Nanobody against a bacterial anti-sigma factor antagonist, edit by edit

The surface that this binder covers is mostly greasy. Leucines and isoleucines from the target's helices form the middle of it, a tyrosine and a glycine sit in a nearby loop, and charged side chains, both lysines and acids, are scattered around the rim. The target is an anti-sigma factor antagonist from Bacteria, a type of protein that frees sigma factors by binding the anti-sigma factors that hold them. The structures and outcomes below are all computed, not measured: each effect on binding is a prediction, made by judging interfaces that a model generated.

Target: MLPPLKDPQKTGDIIMDITVNQEGKTITIKVNGDIDENGAEMLKAQFGRLNLTTIKDVIIDFSNVHYIGSSGIGKLLLFYKNIAVNGGSITIVNTQDTVYSLFQELKLNSILTIQRV

Starting nanobody: QVQLQESGGGLVQAGGSLRLSCAASGNISRFLLIGWYRQAPGKERELVASITSDGVEIYADSVKGRFTISRDNAKNTVYLQMNSLKPEDTAVYYCAAVPKRGLLRSYPRDGIKIYWGQGTQVTVSS

Folding the sequences together gives this model.
């Protein structure tokens, strides 16, 4: 298990956190909170800590994600590209209706495997 | 308001090439995504290729290795180079742009506005 990113102290805002569990060549990334500008940078940092040469499948759990902005979408697409270059795959699971509809409007469901709750 | 103008469509033999251009009336660096969708008769519109504001290129599996998307920010223009064309590539090709929403707290309830071009016909004869 990769160590979690440094836990930010409370600042009065909602603080997103990311947990990562690896079982063999499968990594599960659970995102807890909204993916705003800060959340997108936290995702980028966490993605950068992964050794993509040893990973076959990435599962990203969006069960606690109620909002994702353009920065978050951009970071997901960049990560998708990096995983694909290494022969891996990415699946987003437990996606809530509002976020799922956003991906459908953008037709990103044809590129990313996206499953709703 | 953004206007998108496609050009470069036409009739081509299988195995041939075409290059589509999409000229935008505004600064394309302000889009999250700008790229190409297509719709064949009786089918749903599908993503063909798109490029992000960070320069990440996205391709549908059916066109990977044959199509290349590129952009020229100074000309506010996006290109789709289509090589090794097949009859199943026959469709109306649309340029589409998705604006960036930089402030996450201001995500609109109406969803994301997608700007569409008028479309250009690509016909690949066998």
């Amino acid at each position: 298990m990769l160590p979690p990113l440094k836990d930010p102290q409370k600042t009065g805002d909602i603080i997103m956190d990311i947990t990562v569990n690896q079982e063999g060549k499968t990594i599960t990334i659970k995102v807890n909170g909204d993916i705003d500008e800060n959340g997108a940078e936290m995702l980028k940092a966490q993605f950068g800590r992964l050794n993509l040469t040893t990973i076959k499948d990435v599962i990203i759990d969006f069960s606690n994600v109620h909002y994702i902005g353009s920065s978050g979408i951009g970071k997901l697409l960049l990560f998708y590209k990096n995983i694909a270059v290494n022969g891996g795959s990415i699946t987003i699971v437990n996606t809530q209706d509002t976020v799922y509809s956003l991906f459908q409007e953008l037709k990103l469901n044809s590129i990313l495997t996206i499953q709703r709750v | 308001q953004v206007q998108l103008q496609e050009s470069g469509g036409g009739l081509v033999q299988a195995g041939g090439s075409l290059r589509l251009s999409c000229a935008a009336s505004g600064n394309i660096s302000r889009f999250l995504l700008i790229g190409w969708y297509r719709q064949a008769p009786g089918k749903e519109r599908e993503l063909v290729a798109s490029i992000t504001s960070d320069g990440v290129e996205i391709y549908a599996d059916s066109v990977k290795g044959r199509f290349t998307i590129s952009r020229d920010n100074a000309k506010n223009t996006v290109y789709l180079q289509m090589n090794s064309l097949k009859p199943e590539d026959t469709a109306v090709y649309y340029c589409a742009a998705v604006p960036k929403r930089g402030l996450l707290r201001s995500y609109p309830r109406d969803g994301i506005k997608i700007y569409w071009g008028q479309g250009t016909q690509v016909t690949v004869s066998s």

Numbering runs sequentially along each chain, so it won't match the usual antibody schemes. In the starting model, the binder's CDR1 places Leu32 on target Ser70 and Ile73. CDR2 lays Thr52, Val56 and Ile58 across target Leu77, Leu78, Lys81 and Ile111. CDR3 brings Val98, Leu104, Tyr107 and Ile112 to target Tyr67, Gly69, Leu102 and Leu106. From the framework, Leu47 packs on target Ile111, and the Tyr37 side chain hydrogen-bonds to the backbone of target Leu106. Each variant is compared with the incumbent, meaning the best design so far.

1. The edit is aspartate in place of Ile58. This CDR2 isoleucine packs on target Leu77 and Ile111. Modeling suggests that, upon this edit, the binder loses a great deal of affinity for the target, so the incumbent stays. The model can't place Asp58 with confidence, so there are no new contacts to read. The likely reason is charge: an acid is a poor replacement for a greasy side chain between a leucine and an isoleucine.

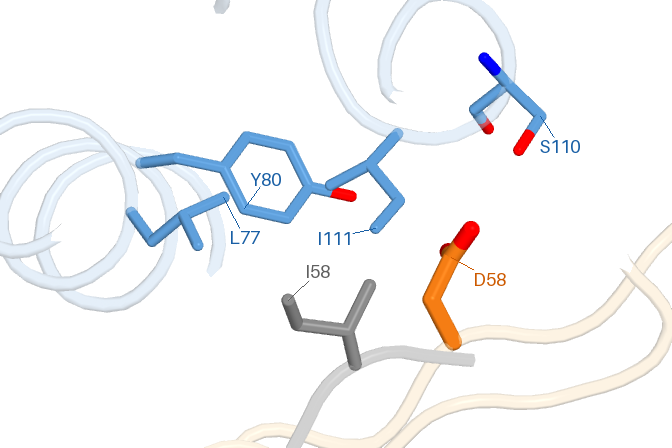
Close-up of aspartate in place of Ile58, with the old side chain in gray, the new one in orange and target residues Leu77, Tyr80, Ser110 and Ile111 in blue. In every panel, a dashed line is a polar contact in that particular model; the discussion ignores those that don't recur across predictions.

2. The same position again, now with tyrosine in place of Ile58, which still packs on target Leu77 and Ile111. Adding this edit to the binder should make binding far weaker, and the incumbent stays. Again the new side chain has no reliable placement. Tyrosine is uncharged, so charge can't be the objection here; its larger size and polar hydroxyl probably suit this greasy spot less well than isoleucine does.

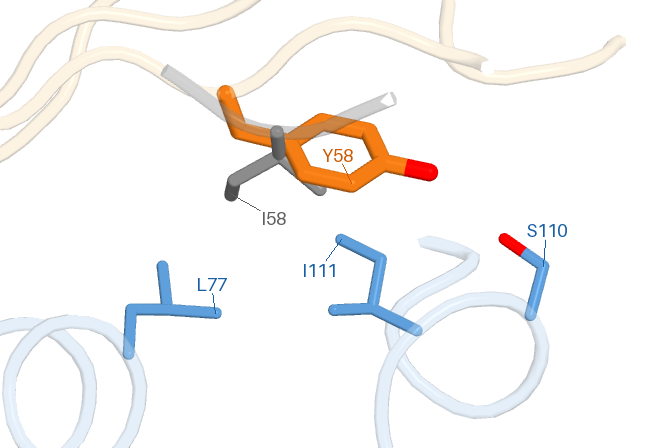
Close-up of tyrosine in place of Ile58, with target residues Leu77, Ser110 and Ile111.

3. This variant has serine in place of Val56, a CDR2 residue that packs on target Leu78 and on Lys81. Predicted binding verdict, serine at 56 in the binder: much worsened. The incumbent is unchanged. Ser56 isn't confidently placed, so its contacts can't be compared. Serine is smaller and more polar than valine, and it probably gives up greasy contact with Leu78.

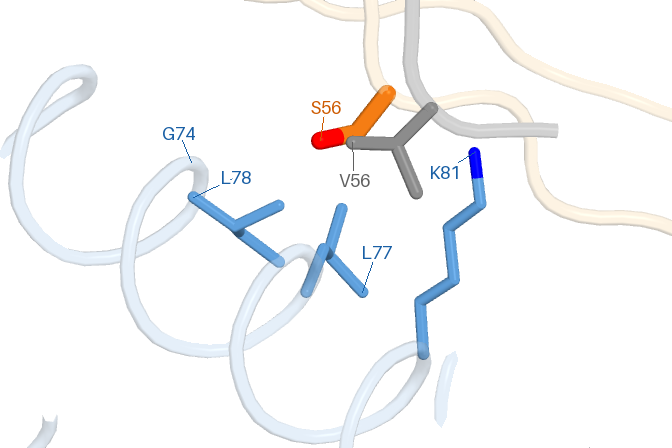
Close-up of serine in place of Val56, with target residues Gly74, Leu77, Leu78 and Lys81.

4. Here the edit is isoleucine in place of Val56, with the valine still on target Leu78 and Lys81. Modeling suggests that, upon this edit, the binder loses affinity for the target, though the drop is less severe than with serine. The incumbent stays. Ile56 keeps both contacts, and elsewhere the binder's Ile114 now packs on target Leu106. Nothing in those contacts explains the loss; the extra bulk may simply fit less well.

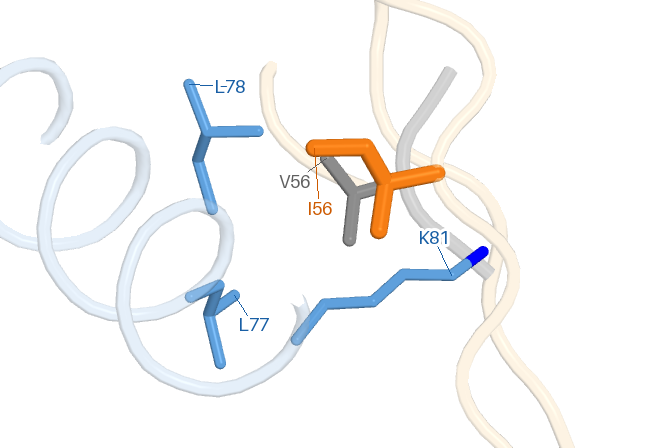
Close-up of isoleucine in place of Val56, with target residues Leu77, Leu78 and Lys81.

5. Three CDR3 edits come together: histidine in place of Lys100, arginine in place of Gly102 and lysine in place of Ile112. Lys100 only grazes target Ser70, and Gly102 has no lasting contact. Ile112 does more, packing on target Leu102 and Leu106 while its backbone hydrogen-bonds to Glu105. Adding the three edits to the binder should make binding far weaker, so none is carried forward. No new side chain is placed reliably. A charged lysine among leucines is a plausible problem, but the trial can't separate it from the other two edits.

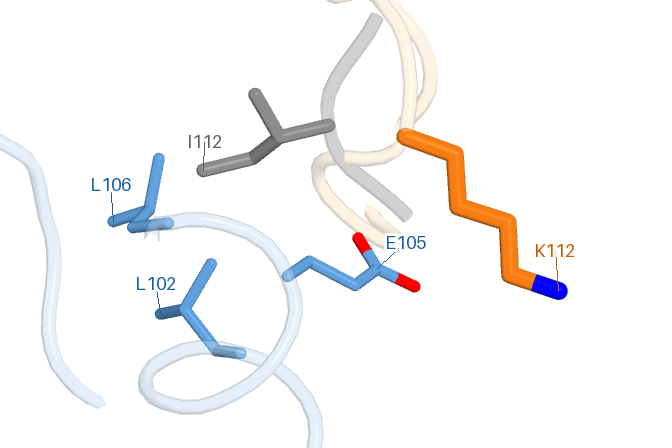
Close-up of lysine in place of Ile112, with the variant laid onto the earlier design's pose and target residues Leu102, Glu105 and Leu106 drawn.

6. The edit is serine in place of Leu104, a CDR3 residue that packs on target Tyr67 and Gly69. Predicted binding verdict, serine at 104 in the binder: improved. This variant becomes the incumbent. Ser104 itself does little more than brush Tyr67, and Leu47 loses its packing on target Ile111. Next door, however, Arg105 now forms a salt bridge with target Asp34 and packs on Tyr67, and the Lys100 backbone hydrogen-bonds to target Ser70. The gain probably comes from these neighbors, with the small serine leaving them room.

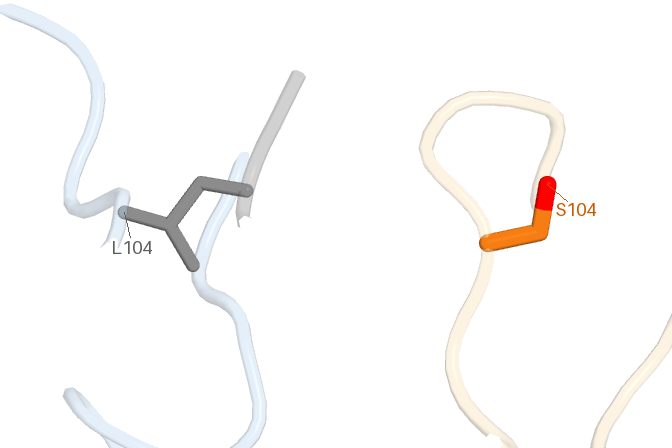
Close-up of serine in place of Leu104, with the old binder laid onto the new pose; no target residue is close enough to be drawn.

7. Another CDR3 triple: serine in place of Arg101, serine in place of Gly102 and tyrosine in place of Pro108. In the incumbent, Arg101 skims target Ser70, Gly102 touches nothing steadily and Pro108 skims target Thr98. Modeling suggests that, upon these edits, the binder gains affinity for the target, and all three are carried forward. The new residues show little contact of their own: Tyr108 still only skims Thr98. Around them, Leu47 packs on target Ile111 again, Lys100 packs on target Ser70 and the Glu57 backbone hydrogen-bonds to target Lys81, while Tyr107 gives up its contacts with the target's Ser101. The contacts don't show which edit matters.

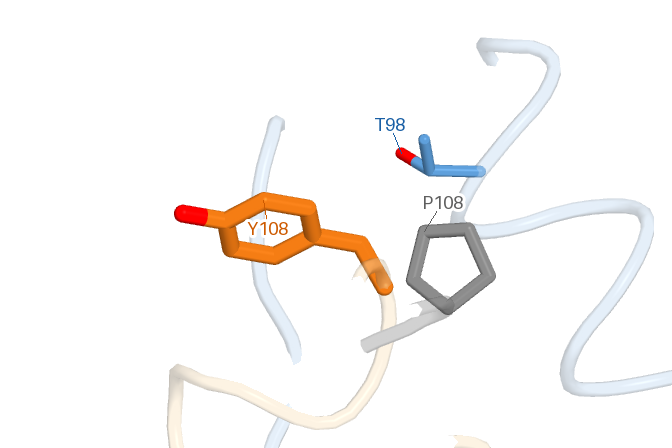
Close-up of tyrosine in place of Pro108, with target residue Thr98.

8. Now CDR1, with phenylalanine in place of Leu32, which packs on target Ser70 and Ile73. Adding this edit to the binder should make binding no different, and the incumbent stays. Phe32 keeps both contacts. Two CDR3 contacts disappear, Lys100 on target Ser70 and Leu103 on target Gly69, with no predicted penalty. One greasy side chain seems to stand in for another here.

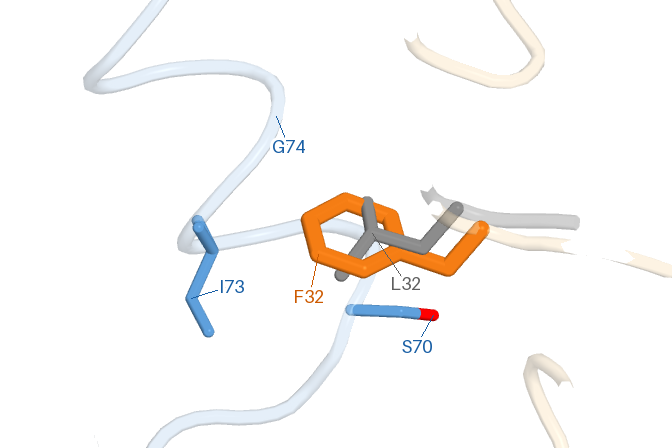
Close-up of phenylalanine in place of Leu32, with target residues Ser70, Ile73 and Gly74.

9. Three edits spread over the loops: tyrosine in place of Leu32, asparagine in place of Thr52 and serine in place of Tyr107. Leu32 packs on target Ser70 and Ile73, Thr52 on target Leu77, and Tyr107 on target Tyr67 and Leu102. Predicted binding verdict, the three edits in the binder: much worsened. The incumbent stays. Tyr32 keeps its predecessor's contacts, Asn52 merely skims Gly74 and Leu77, and Ser107 has no stable contact. Losing an aromatic side chain at 107 may contribute, but the edits aren't tested separately.

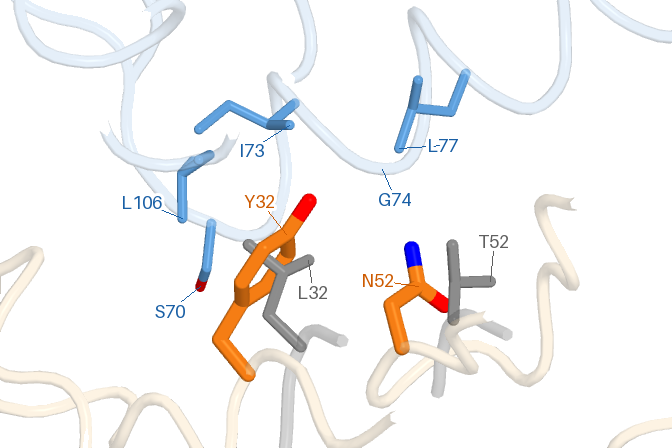
Close-up of tyrosine in place of Leu32 and asparagine in place of Thr52, with target residues Ser70, Ile73, Gly74, Leu77 and Leu106.

10. This variant has tyrosine in place of Leu32, isoleucine in place of Thr52 and tyrosine in place of Ser104. The first two positions rest on target Ser70, Ile73 and Leu77, while Ser104 just reaches target Tyr67. Modeling suggests that, upon these edits, the binder loses a great deal of affinity for the target, and none is kept. The edited positions hold the contacts they had. The losses lie elsewhere: Val98 comes off target Leu106, Lys100 off Ser70 and Leu103 off Gly69. The last two also vanish in variant 8 without harm, so the contacts leave much of this drop unexplained.

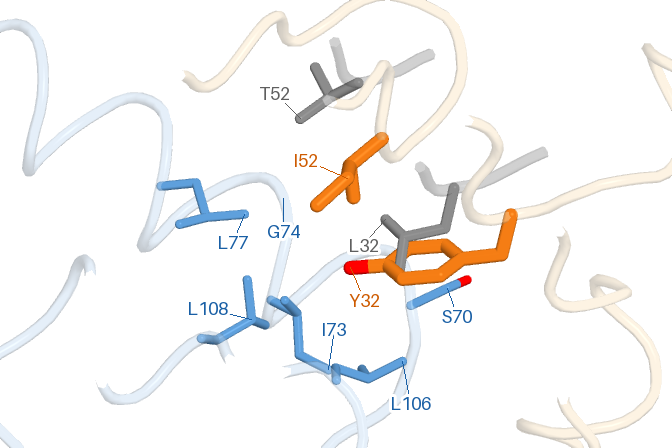
Close-up of tyrosine in place of Leu32 and isoleucine in place of Thr52, with target residues Ser70, Ile73, Gly74, Leu77, Leu106 and Leu108.

11. A single edit, methionine in place of Leu32, where the leucine packs on target Ser70 and Ile73. Adding it to the binder should make binding no different, so the incumbent stays. Met32 sits on the same two target residues, and no other contact changes. Like phenylalanine, methionine is uncharged and greasy, which is probably what this spot asks for.

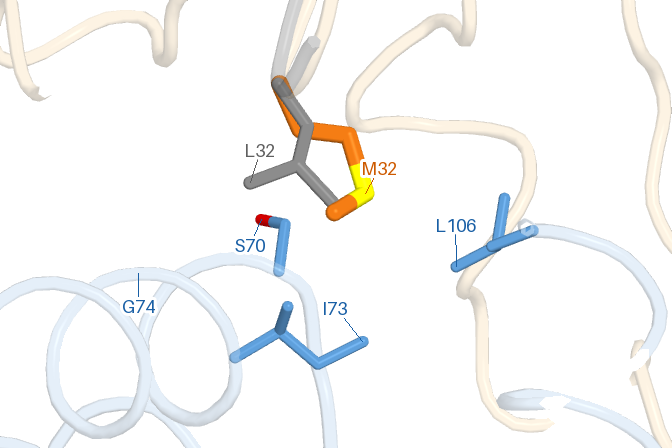
Close-up of methionine in place of Leu32, with target residues Ser70, Ile73, Gly74 and Leu106.

12. One position along in CDR1, the edit is phenylalanine in place of Leu33, which lightly touches target Leu77 and Leu108. Predicted binding verdict, phenylalanine at 33 in the binder: much worsened. The incumbent stays. Yet Phe33 packs firmly on target Leu77, Leu106 and Leu108, so the contacts alone would suggest the opposite. The ring may be too bulky for the space, a cost that a contact list doesn't show.

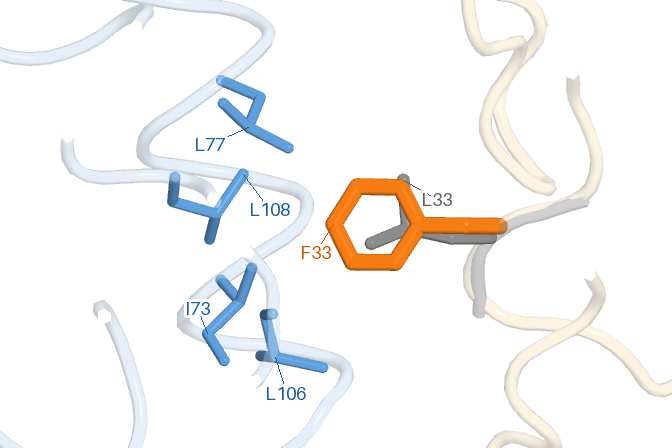
Close-up of phenylalanine in place of Leu33, with target residues Ile73, Leu77, Leu106 and Leu108.

13. Three edits together: phenylalanine in place of Leu32, methionine in place of Leu33 and serine in place of Leu103. Leu32 packs on target Ser70 and Ile73, and Leu33 lightly touches Leu77 and Leu108. Leu103 packs on target Gly69, Ile73 and Leu102, and its backbone hydrogen-bonds to Tyr67. Modeling suggests that, upon these edits, the binder gains affinity for the target, and the triple becomes the incumbent. Phe32 adds target Gly74, Met33 packs on Leu108 and Ser103 only skims Gly69. Asp54 now forms a salt bridge with target Lys75, and the binder's Ser101 hydrogen-bonds to target Ser70 through both backbone and side chain. Phe32 alone is neutral in variant 8, so the gain probably needs at least one of the other two edits.

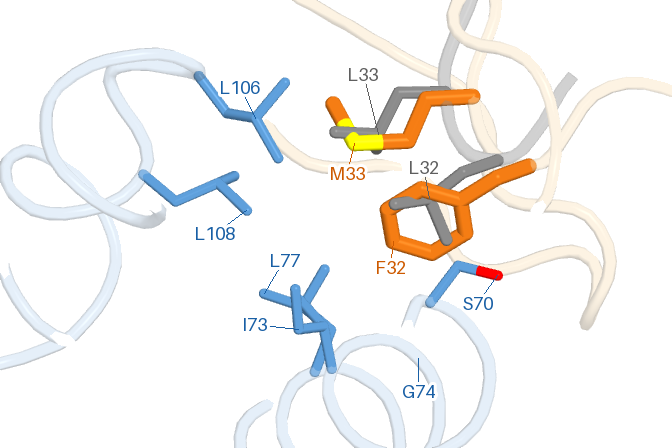
Close-up of phenylalanine in place of Leu32 and methionine in place of Leu33, with target residues Ser70, Ile73, Gly74, Leu77, Leu106 and Leu108.

14. The edits are histidine in place of Asp54, phenylalanine in place of Tyr107 and leucine in place of Tyr108. Asp54 holds its salt bridge with target Lys75, and Tyr107 packs on target Ser70 and Leu102. Tyr108 now packs on target Leu2, Tyr67, Thr98 and Leu102, and its side chain hydrogen-bonds to the Thr98 backbone. Adding these edits to the binder should make binding weaker, so the incumbent stays. His54 hydrogen-bonds to Lys75 and packs on Gly74, Phe107 adds Ile73, and Leu108 loses both Leu2 and the hydrogen bond. The lost salt bridge and lost hydroxyl are both plausible causes, not separated here.

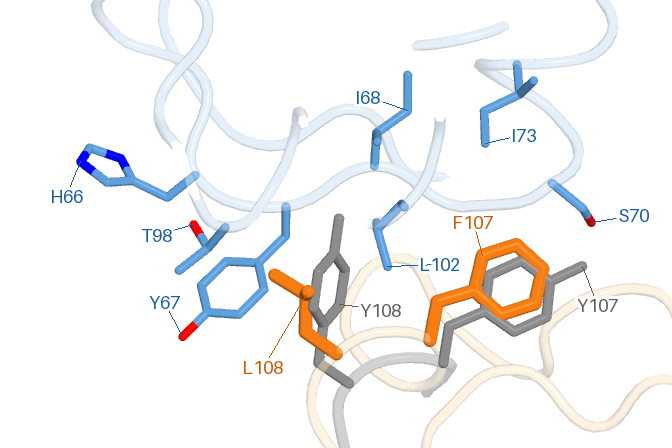
Close-up of leucine in place of Tyr108 and phenylalanine in place of Tyr107, with target residues His66, Tyr67, Ile68, Ser70, Ile73, Thr98 and Leu102.

15. This variant has leucine in place of Val56, asparagine in place of Lys100 and glycine in place of Ser101. Val56 packs on target Leu78 and Lys81, Lys100 skims target Ser70, and the binder's Ser101 makes its hydrogen bonds to that same serine. Predicted binding verdict, the three edits in the binder: much worsened. None is carried forward. Leu56 adds contact with Leu77, and Asn100 still skims Ser70. Gly101, having no side chain, keeps only the backbone hydrogen bond, which may be part of the cost.

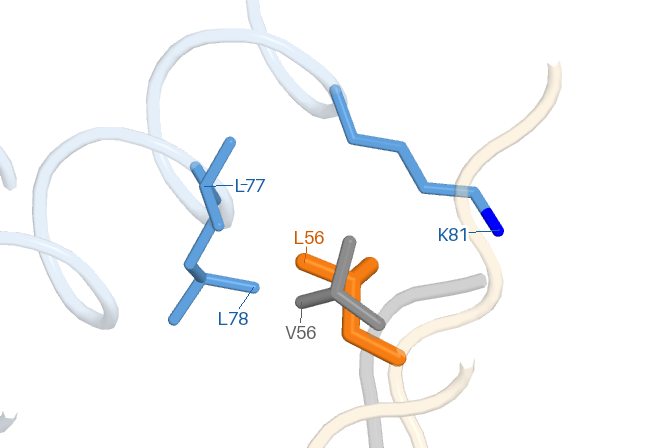
Close-up of leucine in place of Val56, with target residues Leu77, Leu78 and Lys81.

16. Another triple: tyrosine in place of Val56, methionine in place of Ser104 and isoleucine in place of Tyr108. Val56 packs on target Leu78 and Lys81, Ser104 on target Asp36 and Tyr67, and Tyr108 on its four target residues, with the hydrogen bond to Thr98. Modeling suggests that, upon these edits, the binder loses a great deal of affinity for the target, and the incumbent stays. The whole pose shifts. Tyr56 trades Lys81 for Gly74 and Leu77, Met104 loses Asp36, and Ile108 retains only a light touch on Thr98. Isoleucine can't replace tyrosine's polar hydroxyl, a likely contributor among three candidates.

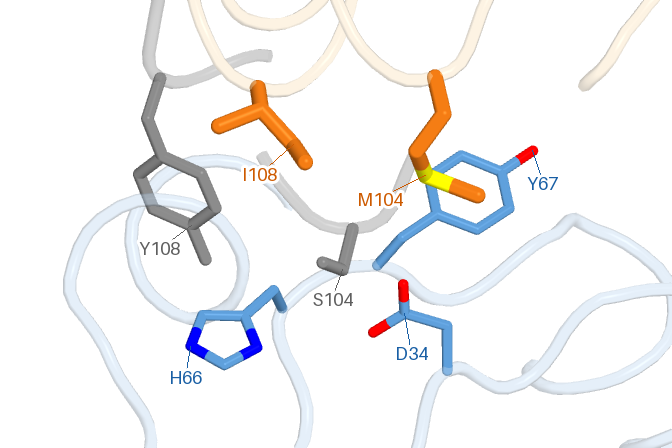
Close-up of isoleucine in place of Tyr108 and methionine in place of Ser104, with the old binder laid onto the new pose and target residues Asp34, His66 and Tyr67 drawn.

17. A single edit, lysine in place of Phe32, where the ring packs on target Ser70, Ile73 and Gly74. Adding it to the binder should make binding far weaker, and the incumbent stays. The pose shifts, and Lys32 ends up on target Ser70 and Ser71, close to target Lys75. Val98 also comes away from target Leu106. The reason is probably charge: a greasy contact is lost, and two positive side chains sit near each other.

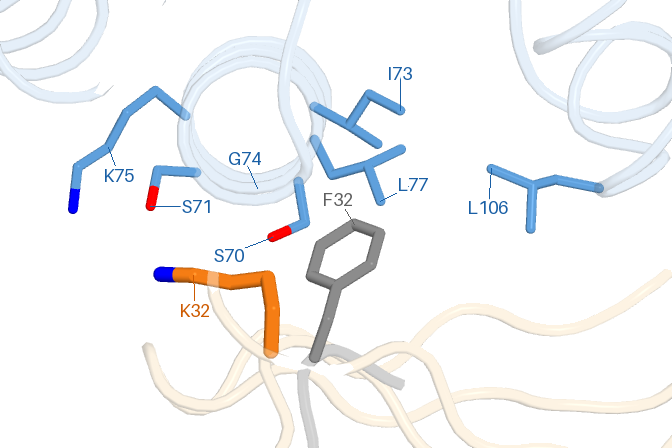
Close-up of lysine in place of Phe32, with target residues Ser70, Ser71, Ile73, Gly74, Lys75, Leu77 and Leu106.

18. The edit is isoleucine in place of Thr52, a CDR2 residue that only skims target Leu77 in the incumbent. Predicted binding verdict, isoleucine at 52 in the binder: steady. The edit isn't carried forward. Ile52 packs properly on Leu77, and the Tyr108 side chain hydrogen-bonds to the backbone of target Ile68. Against that, Phe32 leaves Gly74, Arg105 leaves Leu5 and Tyr108 leaves Leu2. Gains and losses may roughly cancel.

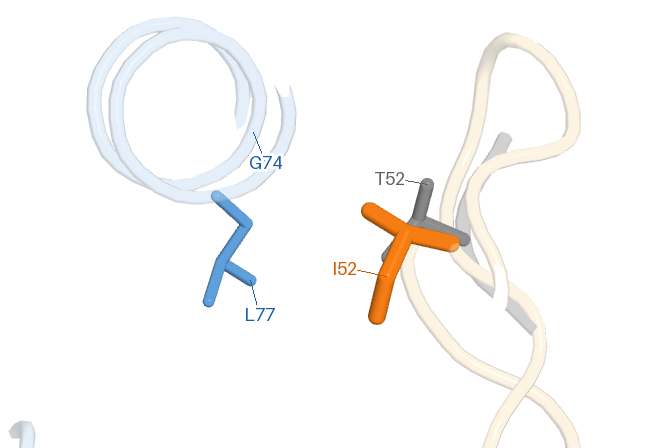
Close-up of isoleucine in place of Thr52, with target residues Gly74 and Leu77.

The best design overall is variant 13, which is predicted to bind far more strongly than the starting nanobody. It carries Phe32, Met33, Ser101, Ser102, Ser103, Ser104 and Tyr108. The model is confident about its interface, but whether it really binds is unknown.

Best design: QVQLQESGGGLVQAGGSLRLSCAASGNISRFFMIGWYRQAPGKERELVASITSDGVEIYADSVKGRFTISRDNAKNTVYLQMNSLKPEDTAVYYCAAVPKSSSSRSYYRDGIKIYWGQGTQVTVSS

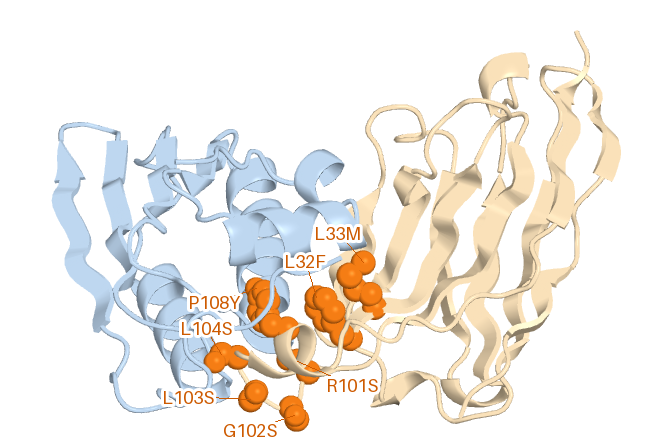
The whole final complex, with the target in pale blue, the binder in pale orange and the side chains that differ from the start shown as orange spheres.

So what does this target want from a binder? The predictions favor a greasy center of modest size. Keep isoleucine at 58, against target Leu77 and Ile111: aspartate and tyrosine each fail badly there alone. Keep valine at 56, where serine is far worse and even isoleucine is worse; leucine and tyrosine appear only in losing triples. Position 32 accepts leucine, methionine or phenylalanine over target Ser70 and Ile73, but not lysine. Tyrosine there is unresolved. At 33, avoid phenylalanine; methionine is acceptable in the company of Phe32 and Ser103. Ile112 looks worth keeping greasy, though lysine is tried there only alongside other edits.

In CDR3, small and polar does well. Serine at 104 is the clearest case, since it helps by itself, while the serines at 101, 102 and 103 arrive in winning groups and can't be credited one by one. Tyrosine at 108 and at 107 seems useful for combining aromatic packing with a hydroxyl, but their replacements are never tested alone. At the rim, charge should be matched: Asp54 faces target Lys75, and Arg105 faces target Asp34. Both pairings look favorable in the model, though neither is isolated by an edit.

Finally, don't judge an edit by counting its contacts. Phe33 gains packing and is still predicted to be far worse, and Ile52 gains packing for no net benefit. On this surface, the predictions favor side chains that fit over side chains that merely touch more.